A nanobody against the type IV pilus assembly protein PilZ

The surface that this nanobody covers on PilZ, a type IV pilus assembly protein from Bacillota, is a patch of aliphatic and aromatic side chains, carried on strands and loops and bordered by arginines. All structures and changes in binding described here are computational predictions, and none has been observed experimentally.

Target sequence: MHVPEGDYEGNYKTHVDEIGKTRLSVYAPHYQGMIIPLQEGTLVEVTFWDDVASYSFMSSVLQRVATPIPMFVLKMPDSIRRVQRRNYVRVSASFPITYQVVEREGLGDLLKGNMLDLSGGGMRFQAKVKLDKGSILYANLELPCGIIGTPGRVCRVEPIEDTKYFSVSVDFYQISERDRDRIIRCVFDIQRDLRKKGLI

Starting nanobody: QVQLVEYGGGSVQAGGYLRLSCVASGSTLPIIFMGWYRQAPGKERELVASIFFKVIINYADSVKGRFTISRDNAKNTVYLQMNSLKPEDTAVYYCAAEALDDPDRQYWGQGTQVTVSS

Predicted structure:
């Protein structure tokens, strides 16, 4: 839990007690052996993790509870921000892709590109068009395991030296775990073939 | 800022039907992802069904063939048709959405209770 301003600005570790429809309760955090006295209306940022990602949300203290155990009642957030933290094996790969950039009116024109590498978390591909970082696209990957369609987010765009092409790094966005597992299996198969050839 | 409101929860006997809806408001950019999640007491929240625009629909294995997700783009509304309901479908059902301008931010509704009695 992060308190962004005021006399008790800082980061505090706590534990969720109960989650309701409009509110949740957390144990009152300690600092140097003392419970921090957050007032009603105090803004807080709560961060938590699982094996896959970190998550954060903004909330406010609705109520302080002294008994039977000191707790803060927080407003249930209406949105949560997540950041992928899982590492995936990545392999060089050269397969065709087709993609469409998401625009205000919907999916844009169908474009062609060439994959440069692949992992369970994303890919890098060669594009003829400079895409914008943060853009969302829908891509069809033509892999040995079959065609996999997935949304992705552009996280990096770099021009390729001595060409008019761009290297576009994409994190998969809202990919199903079934399709992720298919991609991971494909990555291992490619890696195994490269080892057989002595290329890695 | 996106606000989500769920409708259609309630109590039904096993084998019954419910239709949930979720209305998204407050966004000037396309809602690119909409989904339904559920959380039973003592369990983690799990994805039930999701839709990316009109092109990708996913279902949890436990509901495939029984539940259908659909979307009305003109109304920014997502639906979950729940057929052949089982007691193990009892949970709070949450709507979630992500907008084009900030896809890392997932918005949530407050949830609607679905109870399936045997």
């Amino acid at each position: 839990m992060h308190v962004p301003e005021g006399d008790y600005e800082g980061n505090y570790k706590t534990h969720v007690d109960e989650i309701g429809k409009t509110r949740l309760s957390v144990y009152a955090p300690h600092y140097q052996g003392m419970i921090i006295p957050l007032q009603e209306g105090t803004l807080v940022e709560v961060t938590f993790w699982d094996d896959v990602a970190s998550y954060s949300f903004m909330s406010s203290v609705l109520q302080r509870v002294a008994t039977p155990i000191p707790m803060f009642v927080l407003k249930m957030p209406d949105s949560i921000r997540r950041v992928q933290r899982r590492n995936y094996v990545r392999v060089s790969a050269s397969f065709p892709i087709t993609y469409q950039v998401v625009e205000r009116e919907g999916l844009g024109d169908l474009l062609k590109g060439n994959m440069l590498d692949l992992s369970g978390g994303g890919m890098r591909f060669q594009a003829k068009v400079k895409l914008d970082k943060g853009s969302i696209l829908y891509a069809n990957l033509e892999l040995p395991c079959g065609i996999i369609g997935t949304p992705g987010r552009v996280c990096r765009v770099e021009p390729i030296e001595d060409t008019k092409y761009f290297s576009v790094s994409v994190d998969f966005y809202q990919i199903s775990e079934r399709d992720r597992d298919r991609i991971i299996r494909c990555v291992f198969d490619i890696q195994r073939d490269l080892r057989k050839k002595g290329l890695i | 800022q996106v606000q989500l409101v769920e409708y259609g929860g309630g109590s039904v006997q096993a084998g019954g039907y419910l239709r949930l809806s979720c209305v998204a408001s407050g966004s000037t950019l396309p809602i690119i992802f909409m989904g339904w999640y559920r959380q039973a007491p003592g369990k983690e929240r799990e994805l039930v069904a999701s839709i990316f625009f009109k092109v990708i629909i996913n279902y949890a294995d436990s509901v495939k063939g029984r539940f259908t997700i659909s979307r009305d783009n003109a109304k920014n509304t997502v639906y979950l048709q729940m057929n052949s309901l089982k007691p193990e479908d009892t949970a709070v059902y949450y709507c979630a959405a992500e907008a084009l301008d900030d896809p890392d931010r997932q918005y949530w509704g407050q949830g609607t209770q679905v109870t399936v009695s045997s």

Residues are numbered sequentially along each chain, not by an antibody scheme. The nanobody's CDR1 and CDR2 loops lie against target V102, L107, I136, Y138, P151 and Y173. CDR3 shares this patch and also runs alongside target D78 to R82. Below, residues belong to the binder unless labelled as the target's. Each trial is compared with the parent sequence, the best design up to that point.

1. V55I/Y107T leaves predicted affinity about the same, and the parent sequence is kept. In CDR2, isoleucine rests on target L107 and Y138 just as valine does, so there appears to be room for an extra methyl group. In CDR3, threonine gives up most of the tyrosine's contact with target S79, but framework W108 now packs there, perhaps in compensation.

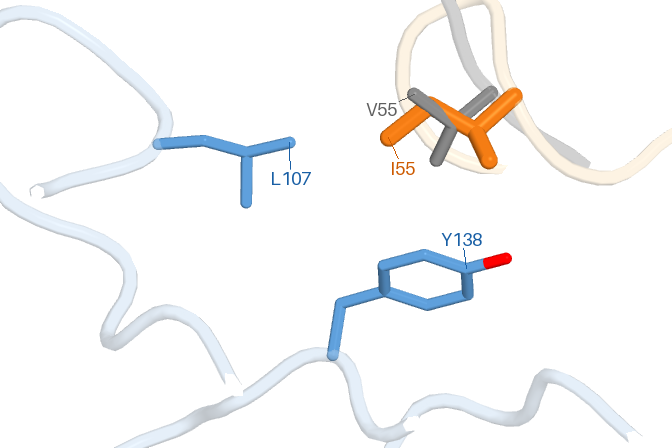
V55I beside target L107 and Y138, with the old side chain in gray, the new one in orange and target residues in blue. Here and below, any dashes link polar atoms that lie close in one sampled model; only those that persist from model to model count as bonds in the text.

2. L100E/D102G is computed to be highly unfavorable and is discarded. No reliable binding arrangement emerges. In the parent's CDR3, L100 lies against target V102 and I136, and D102 forms a salt bridge with target R81. A carboxylate is a poor partner for two aliphatic side chains, while glycine removes the ion pair and loosens the backbone. Either could contribute.

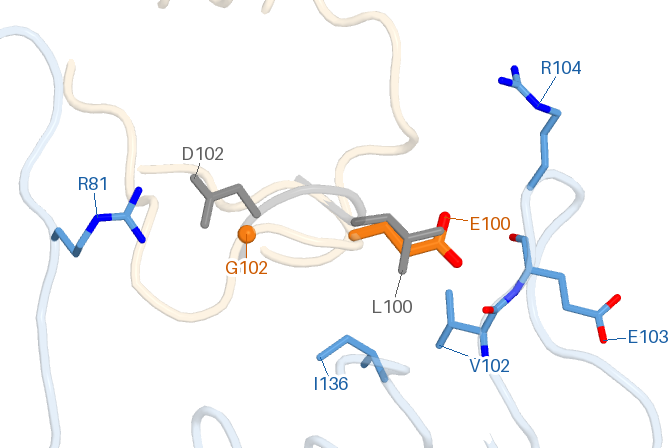
L100E/D102G laid onto the parent's pose, near target R81, V102 and I136.

3. P30I/K54P/L100V ranks lower and is not retained. The shorter V100 still reaches target I136 but not V102. In CDR1, I30 only grazes target R104, and the backbone of T28 loses its hydrogen bond to that arginine. P54 in CDR2 gains contact with target L107 as V55 loses it, and F33 leaves target Y173. These scattered losses probably outweigh the gain.

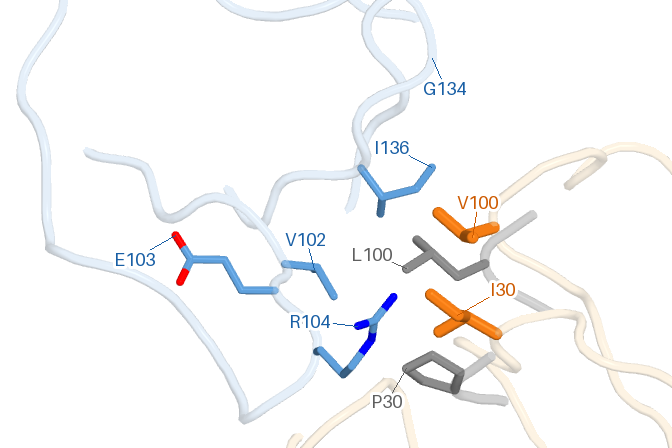
L100V and P30I with target V102, R104 and I136.

4. With F52E/Y107W, predicted affinity falls steeply, and the parent stands. The variant cannot be placed on the target with confidence. The parent's F52, in CDR2, sits among target I136, P151 and Y173, where burying a charge should be costly. That is the likelier cause, though a bulkier ring at position 107, beside target S79, may also matter.

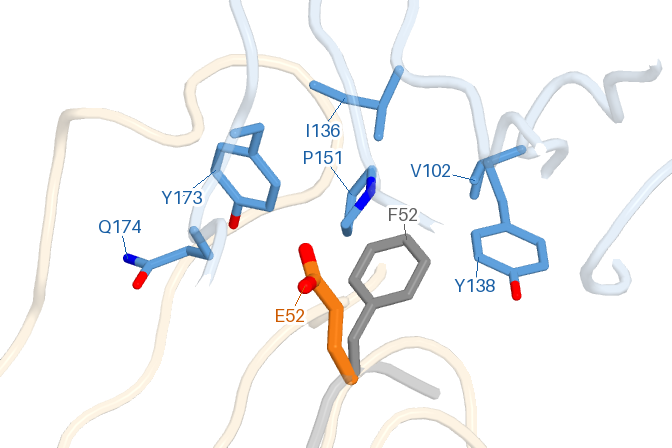
F52E laid onto the parent's pose, among target I136, Y138, P151 and Y173.

5. The predicted effect of L100M/D104E is roughly neutral, so neither CDR3 substitution is adopted. Methionine keeps contact with target V102 and trades I136 for E103. The longer E104 preserves the salt bridge to target R153 and the backbone hydrogen bond to target R82, and also pairs with target R81. The added ion pair brings no net gain, possibly because it is exposed to water or offset by the altered packing.

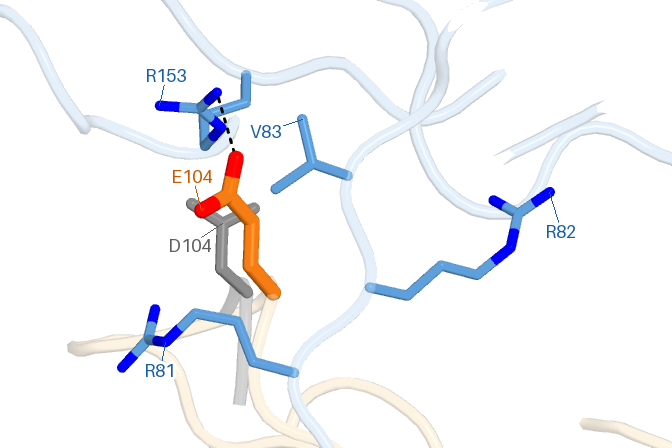
D104E with target R81, R82 and R153.

6. L100P/P103E ranks far lower and is dropped. Its position on the target is uncertain. The parent's L100 and P103 both press on target I136, with the leucine also reaching target V102 and the proline target R153 and Y173. Removing one proline and introducing another probably reshapes CDR3 as well as weakening its nonpolar face.

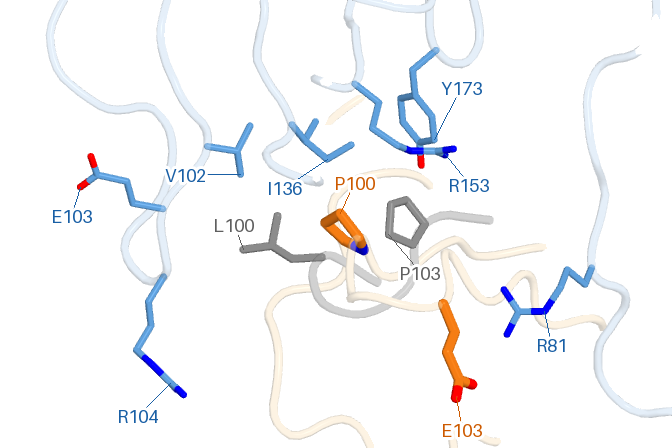
L100P/P103E laid onto the parent's pose, near target V102, I136, R153 and Y173.

7. I32P/R105Q is predicted to bind much more weakly, and the parent is unchanged. Again no dependable pose results. I32 in CDR1 normally covers target I136 and Y173, and proline, which lacks a backbone NH, may distort that loop. R105 in CDR3 hydrogen-bonds to target S79 but lies near the like charge of target R81. Any relief that glutamine offers from this repulsion does not rescue the pair.

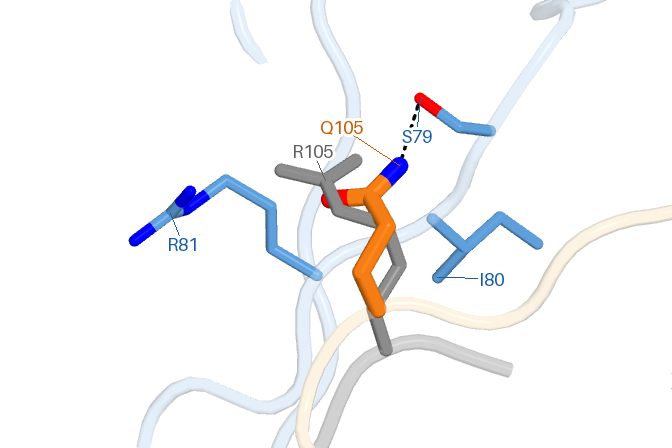
R105Q beside target S79, I80 and R81.

8. Predicted affinity rises with P30T/I56S, which becomes the parent sequence. Threonine packs against target R104 as proline does, although the T28 hydrogen bond is lost. In CDR2, serine keeps contact with target Y138 and releases T150 and P151. Meanwhile F52 extends its contacts to target V102 and Y138, and N58 meets target S176. A smaller residue at 56 may let the F52 ring settle better, but the two substitutions are not tested separately.

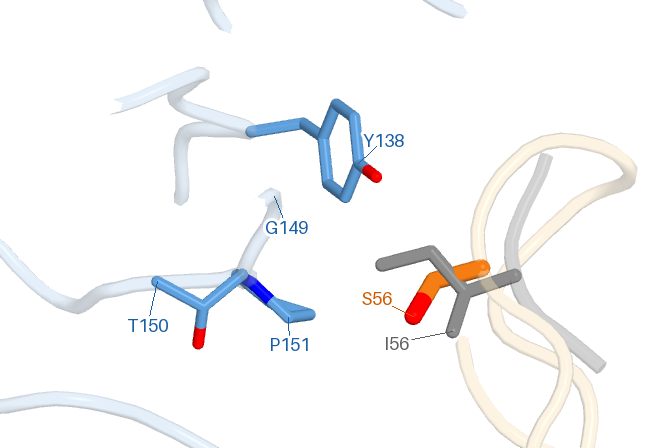
I56S with target Y138, T150 and P151.

9. F53S/D102R is computed to be unfavorable and is set aside. The F53 ring in CDR2 covers target V102 and G106, whereas serine merely brushes target L107. Arginine at 102 replaces the salt bridge to target R81 with a like charge and finds no lasting partner. D104 also loses target R153, and R105 its packing on target S79, which suggests a wider disturbance of CDR3.

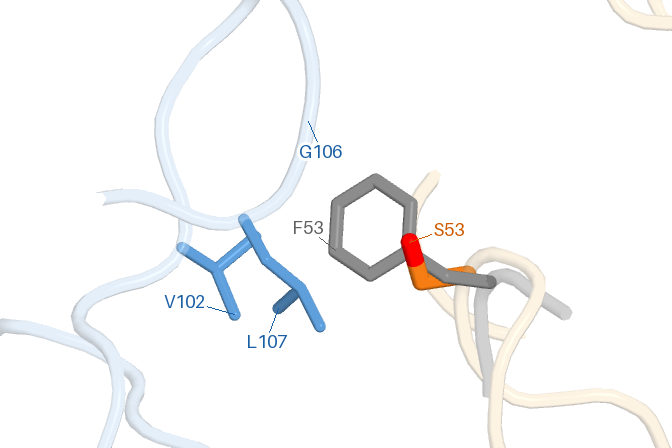
F53S near target V102, G106 and L107.

10. For T28D/F33D/F53I the predicted effect is negative, and the parent is retained. D28 gains a salt bridge to target R104, and I53 packs on target V102 and L107. However, D33 gives up the phenylalanine's contact with target Y173 and hardly reaches Q174. The hydrogen bond to target Y173 passes from E98 to the backbone of P103, which leaves target R153. The new ion pair apparently cannot make up for these changes.

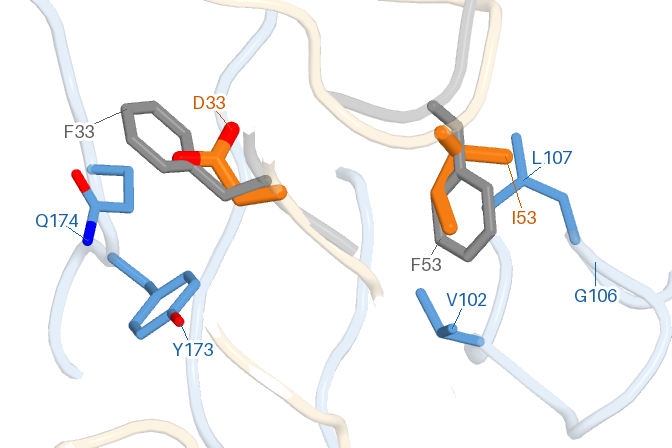
F53I and F33D with target V102, L107, Y173 and Q174.

11. F33N/E98S ranks about level with the parent and is not carried forward. N33 packs against target Q174 and hydrogen-bonds to it. In CDR3, S98 keeps a hydrogen bond to the same glutamine, while the backbone of P103 takes over the bond to target Y173. T30 loses contact with target R104. A ring at 33 thus seems dispensable when suitable polar contacts replace it.

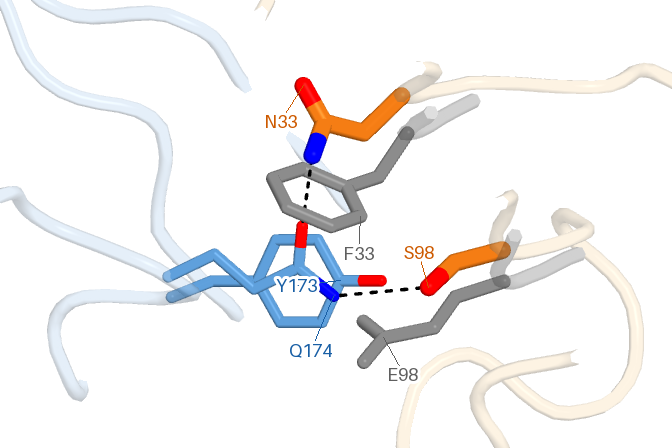
E98S/F33N beside target Y173 and Q174.

12. Predicted affinity falls with F33I/L100M/R105D, so the parent stays. I33 preserves contact with target Y173 and Q174, but M100 again exchanges target I136 for E103, and D105 loses the arginine's hold on target S79. The binder shifts: S56 moves from target Y138 to P151, and N58 bonds to the backbone of target Q174. I32 leaves target I136 and F52 leaves target V102, so thinner coverage of the nonpolar patch is a plausible cause.

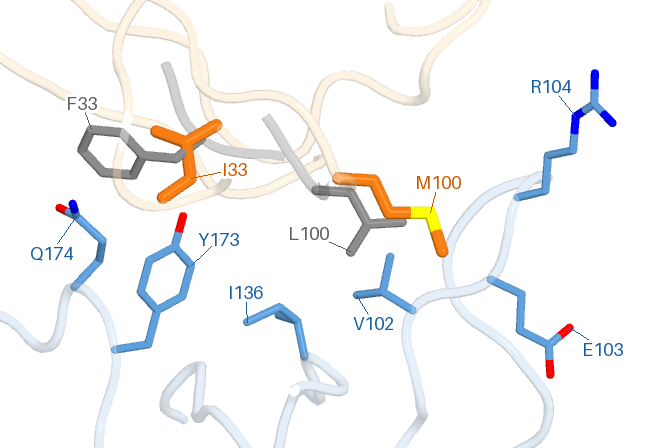
L100M and F33I with target V102, E103, I136, Y173 and Q174.

13. I32L/F52I/R105F is predicted to bind far more weakly and is discarded. L32 keeps the isoleucine's partners, target I136 and Y173. I52 retains target P151 and Y173 and adds Q174, but no longer reaches V102, I136 or Y138, and S56 loses Y138 too. F105 lies against target S79 and R81 without the former hydrogen bond, while T30 gains one to target R104. The loss of the broad ring at 52 is the most evident suspect.

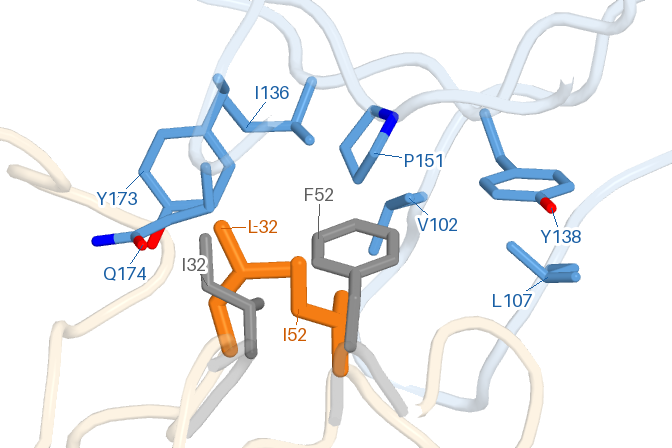
F52I and I32L among target V102, I136, Y138, P151 and Y173.

14. T30M/F52W/N58H has a strongly negative predicted effect and is not kept. M30 still contacts target R104, and H58 in CDR2 still contacts target S176. Tryptophan retains all the partners of F52 and adds target L107, although F33 loses target Y173. These contacts do not explain so large a decline, but the bigger ring may crowd the site.

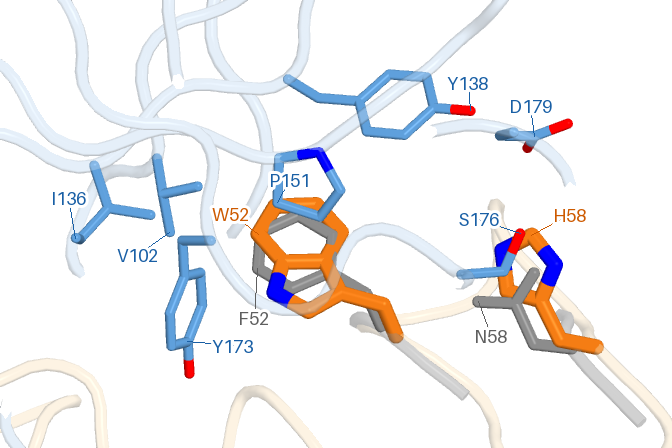
F52W and N58H with target I136, Y138, P151, Y173 and S176.

15. I32L/E98T is computed to be favorable and becomes the parent sequence. Leucine adds target V102 to its contacts with I136 and Y173. Threonine hydrogen-bonds to target Y173 but gives up Q174. F33 gains target P151 and the P103 backbone bonds to target Y173, while N58 leaves target S176 and P103 leaves target R153. Closer packing around the tyrosine may account for the gain. The presence of I32L here also suggests that its companions caused the decline in trial 13.

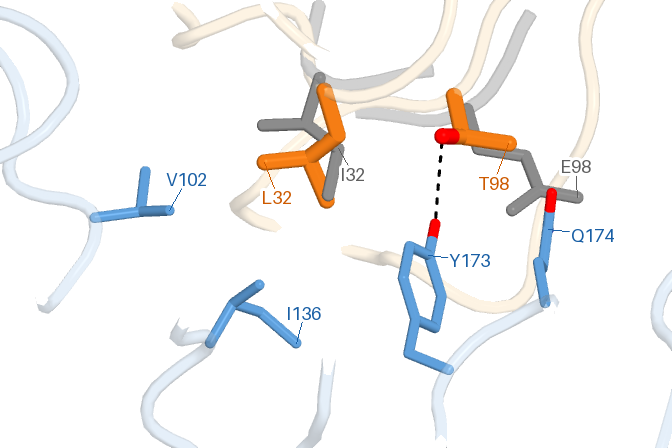
I32L/E98T with target V102, I136, Y173 and Q174.

16. V55G/R105Y/Q106R ranks lower, leaving the parent in place. Glycine loses the valine's packing on target L107 and Y138 and its backbone hydrogen bond to Y138. Y105 forfeits the arginine's hydrogen bond to target S79 and the salt bridge it makes in this parent with target D78. R106 in CDR3 only skims target Q174. The binder moves, bringing L29 and T30 against target V102 to R104, while F52 and F53 lose target V102 and S56 loses target Y138. CDR2 appears less securely seated.

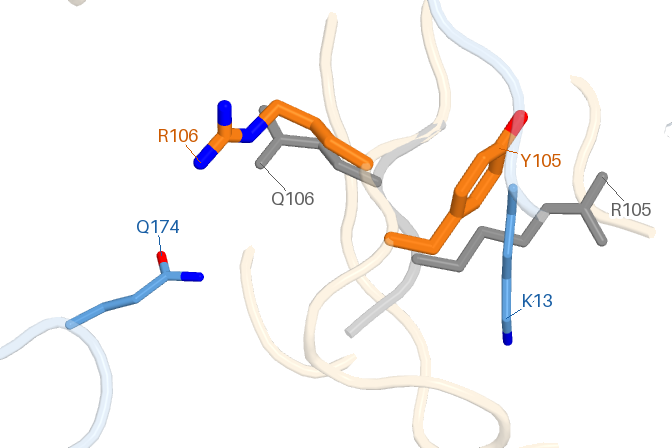
R105Y and Q106R near target K13 and Q174, with the old binder laid onto the new pose.

17. I57T/D102N/Q106R is predicted to bind more tightly and becomes the parent sequence. R106 now hydrogen-bonds to target Q174, which the glutamine only grazes. Position 57 in CDR2 has no persistent target contact before or after. N102 gives up the salt bridge to target R81, F52 loses target V102, and R105 no longer packs on target S79. The new hydrogen bond may help, but Q106R also occurs in the lower-ranked trial 16, and the contacts only partly explain the gain.

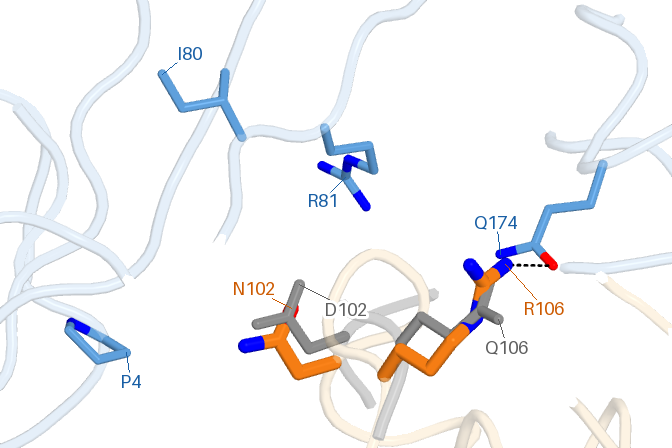
Q106R and D102N with target I80, R81 and Q174.

The best design overall combines P30T/I32L/I56S/I57T/E98T/D102N/Q106R. It is predicted to bind far more tightly than the starting nanobody, and its interface is modelled with confidence.

Final nanobody: QVQLVEYGGGSVQAGGYLRLSCVASGSTLTILFMGWYRQAPGKERELVASIFFKVSTNYADSVKGRFTISRDNAKNTVYLQMNSLKPEDTAVYYCAATALDNPDRRYWGQGTQVTVSS

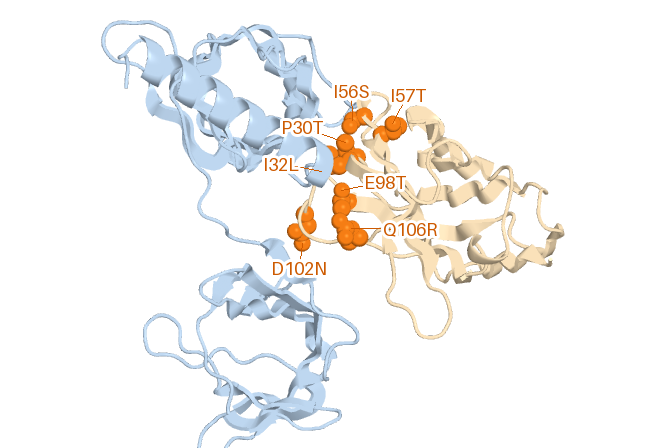
The final complex, with the target in pale blue, the binder in pale orange and side chains that differ from the start as orange spheres.

The predictions favor a binder that covers target V102, L107, I136, Y138, P151 and Y173 with well-fitted nonpolar side chains. Because substitutions are always made in groups, the preferences at single positions are inferences. Phenylalanine is favored at 52, where every variant with a smaller, larger or charged residue ranks far lower, and also at 53. Leucine suits 32 and 100, proline 103, and valine or isoleucine 55. Position 33 accepts phenylalanine, or asparagine when paired with S98.

Around this core, the predictions favor small polar residues at 30, 56 and 98, with T30 bonding to the backbone of target R104 and T98 to target Y173. An acid at 104 pairs with target R153, and arginine at 106 can reach target Q174. Arginine is best kept at 105, since every variant replacing it ranks lower. Added salt bridges bring no evident net benefit, and the one from position 102 is dispensable. The changes to avoid are charges within the nonpolar patch, new prolines at 32 or 100, and cutting 53 or 55 down to serine or glycine.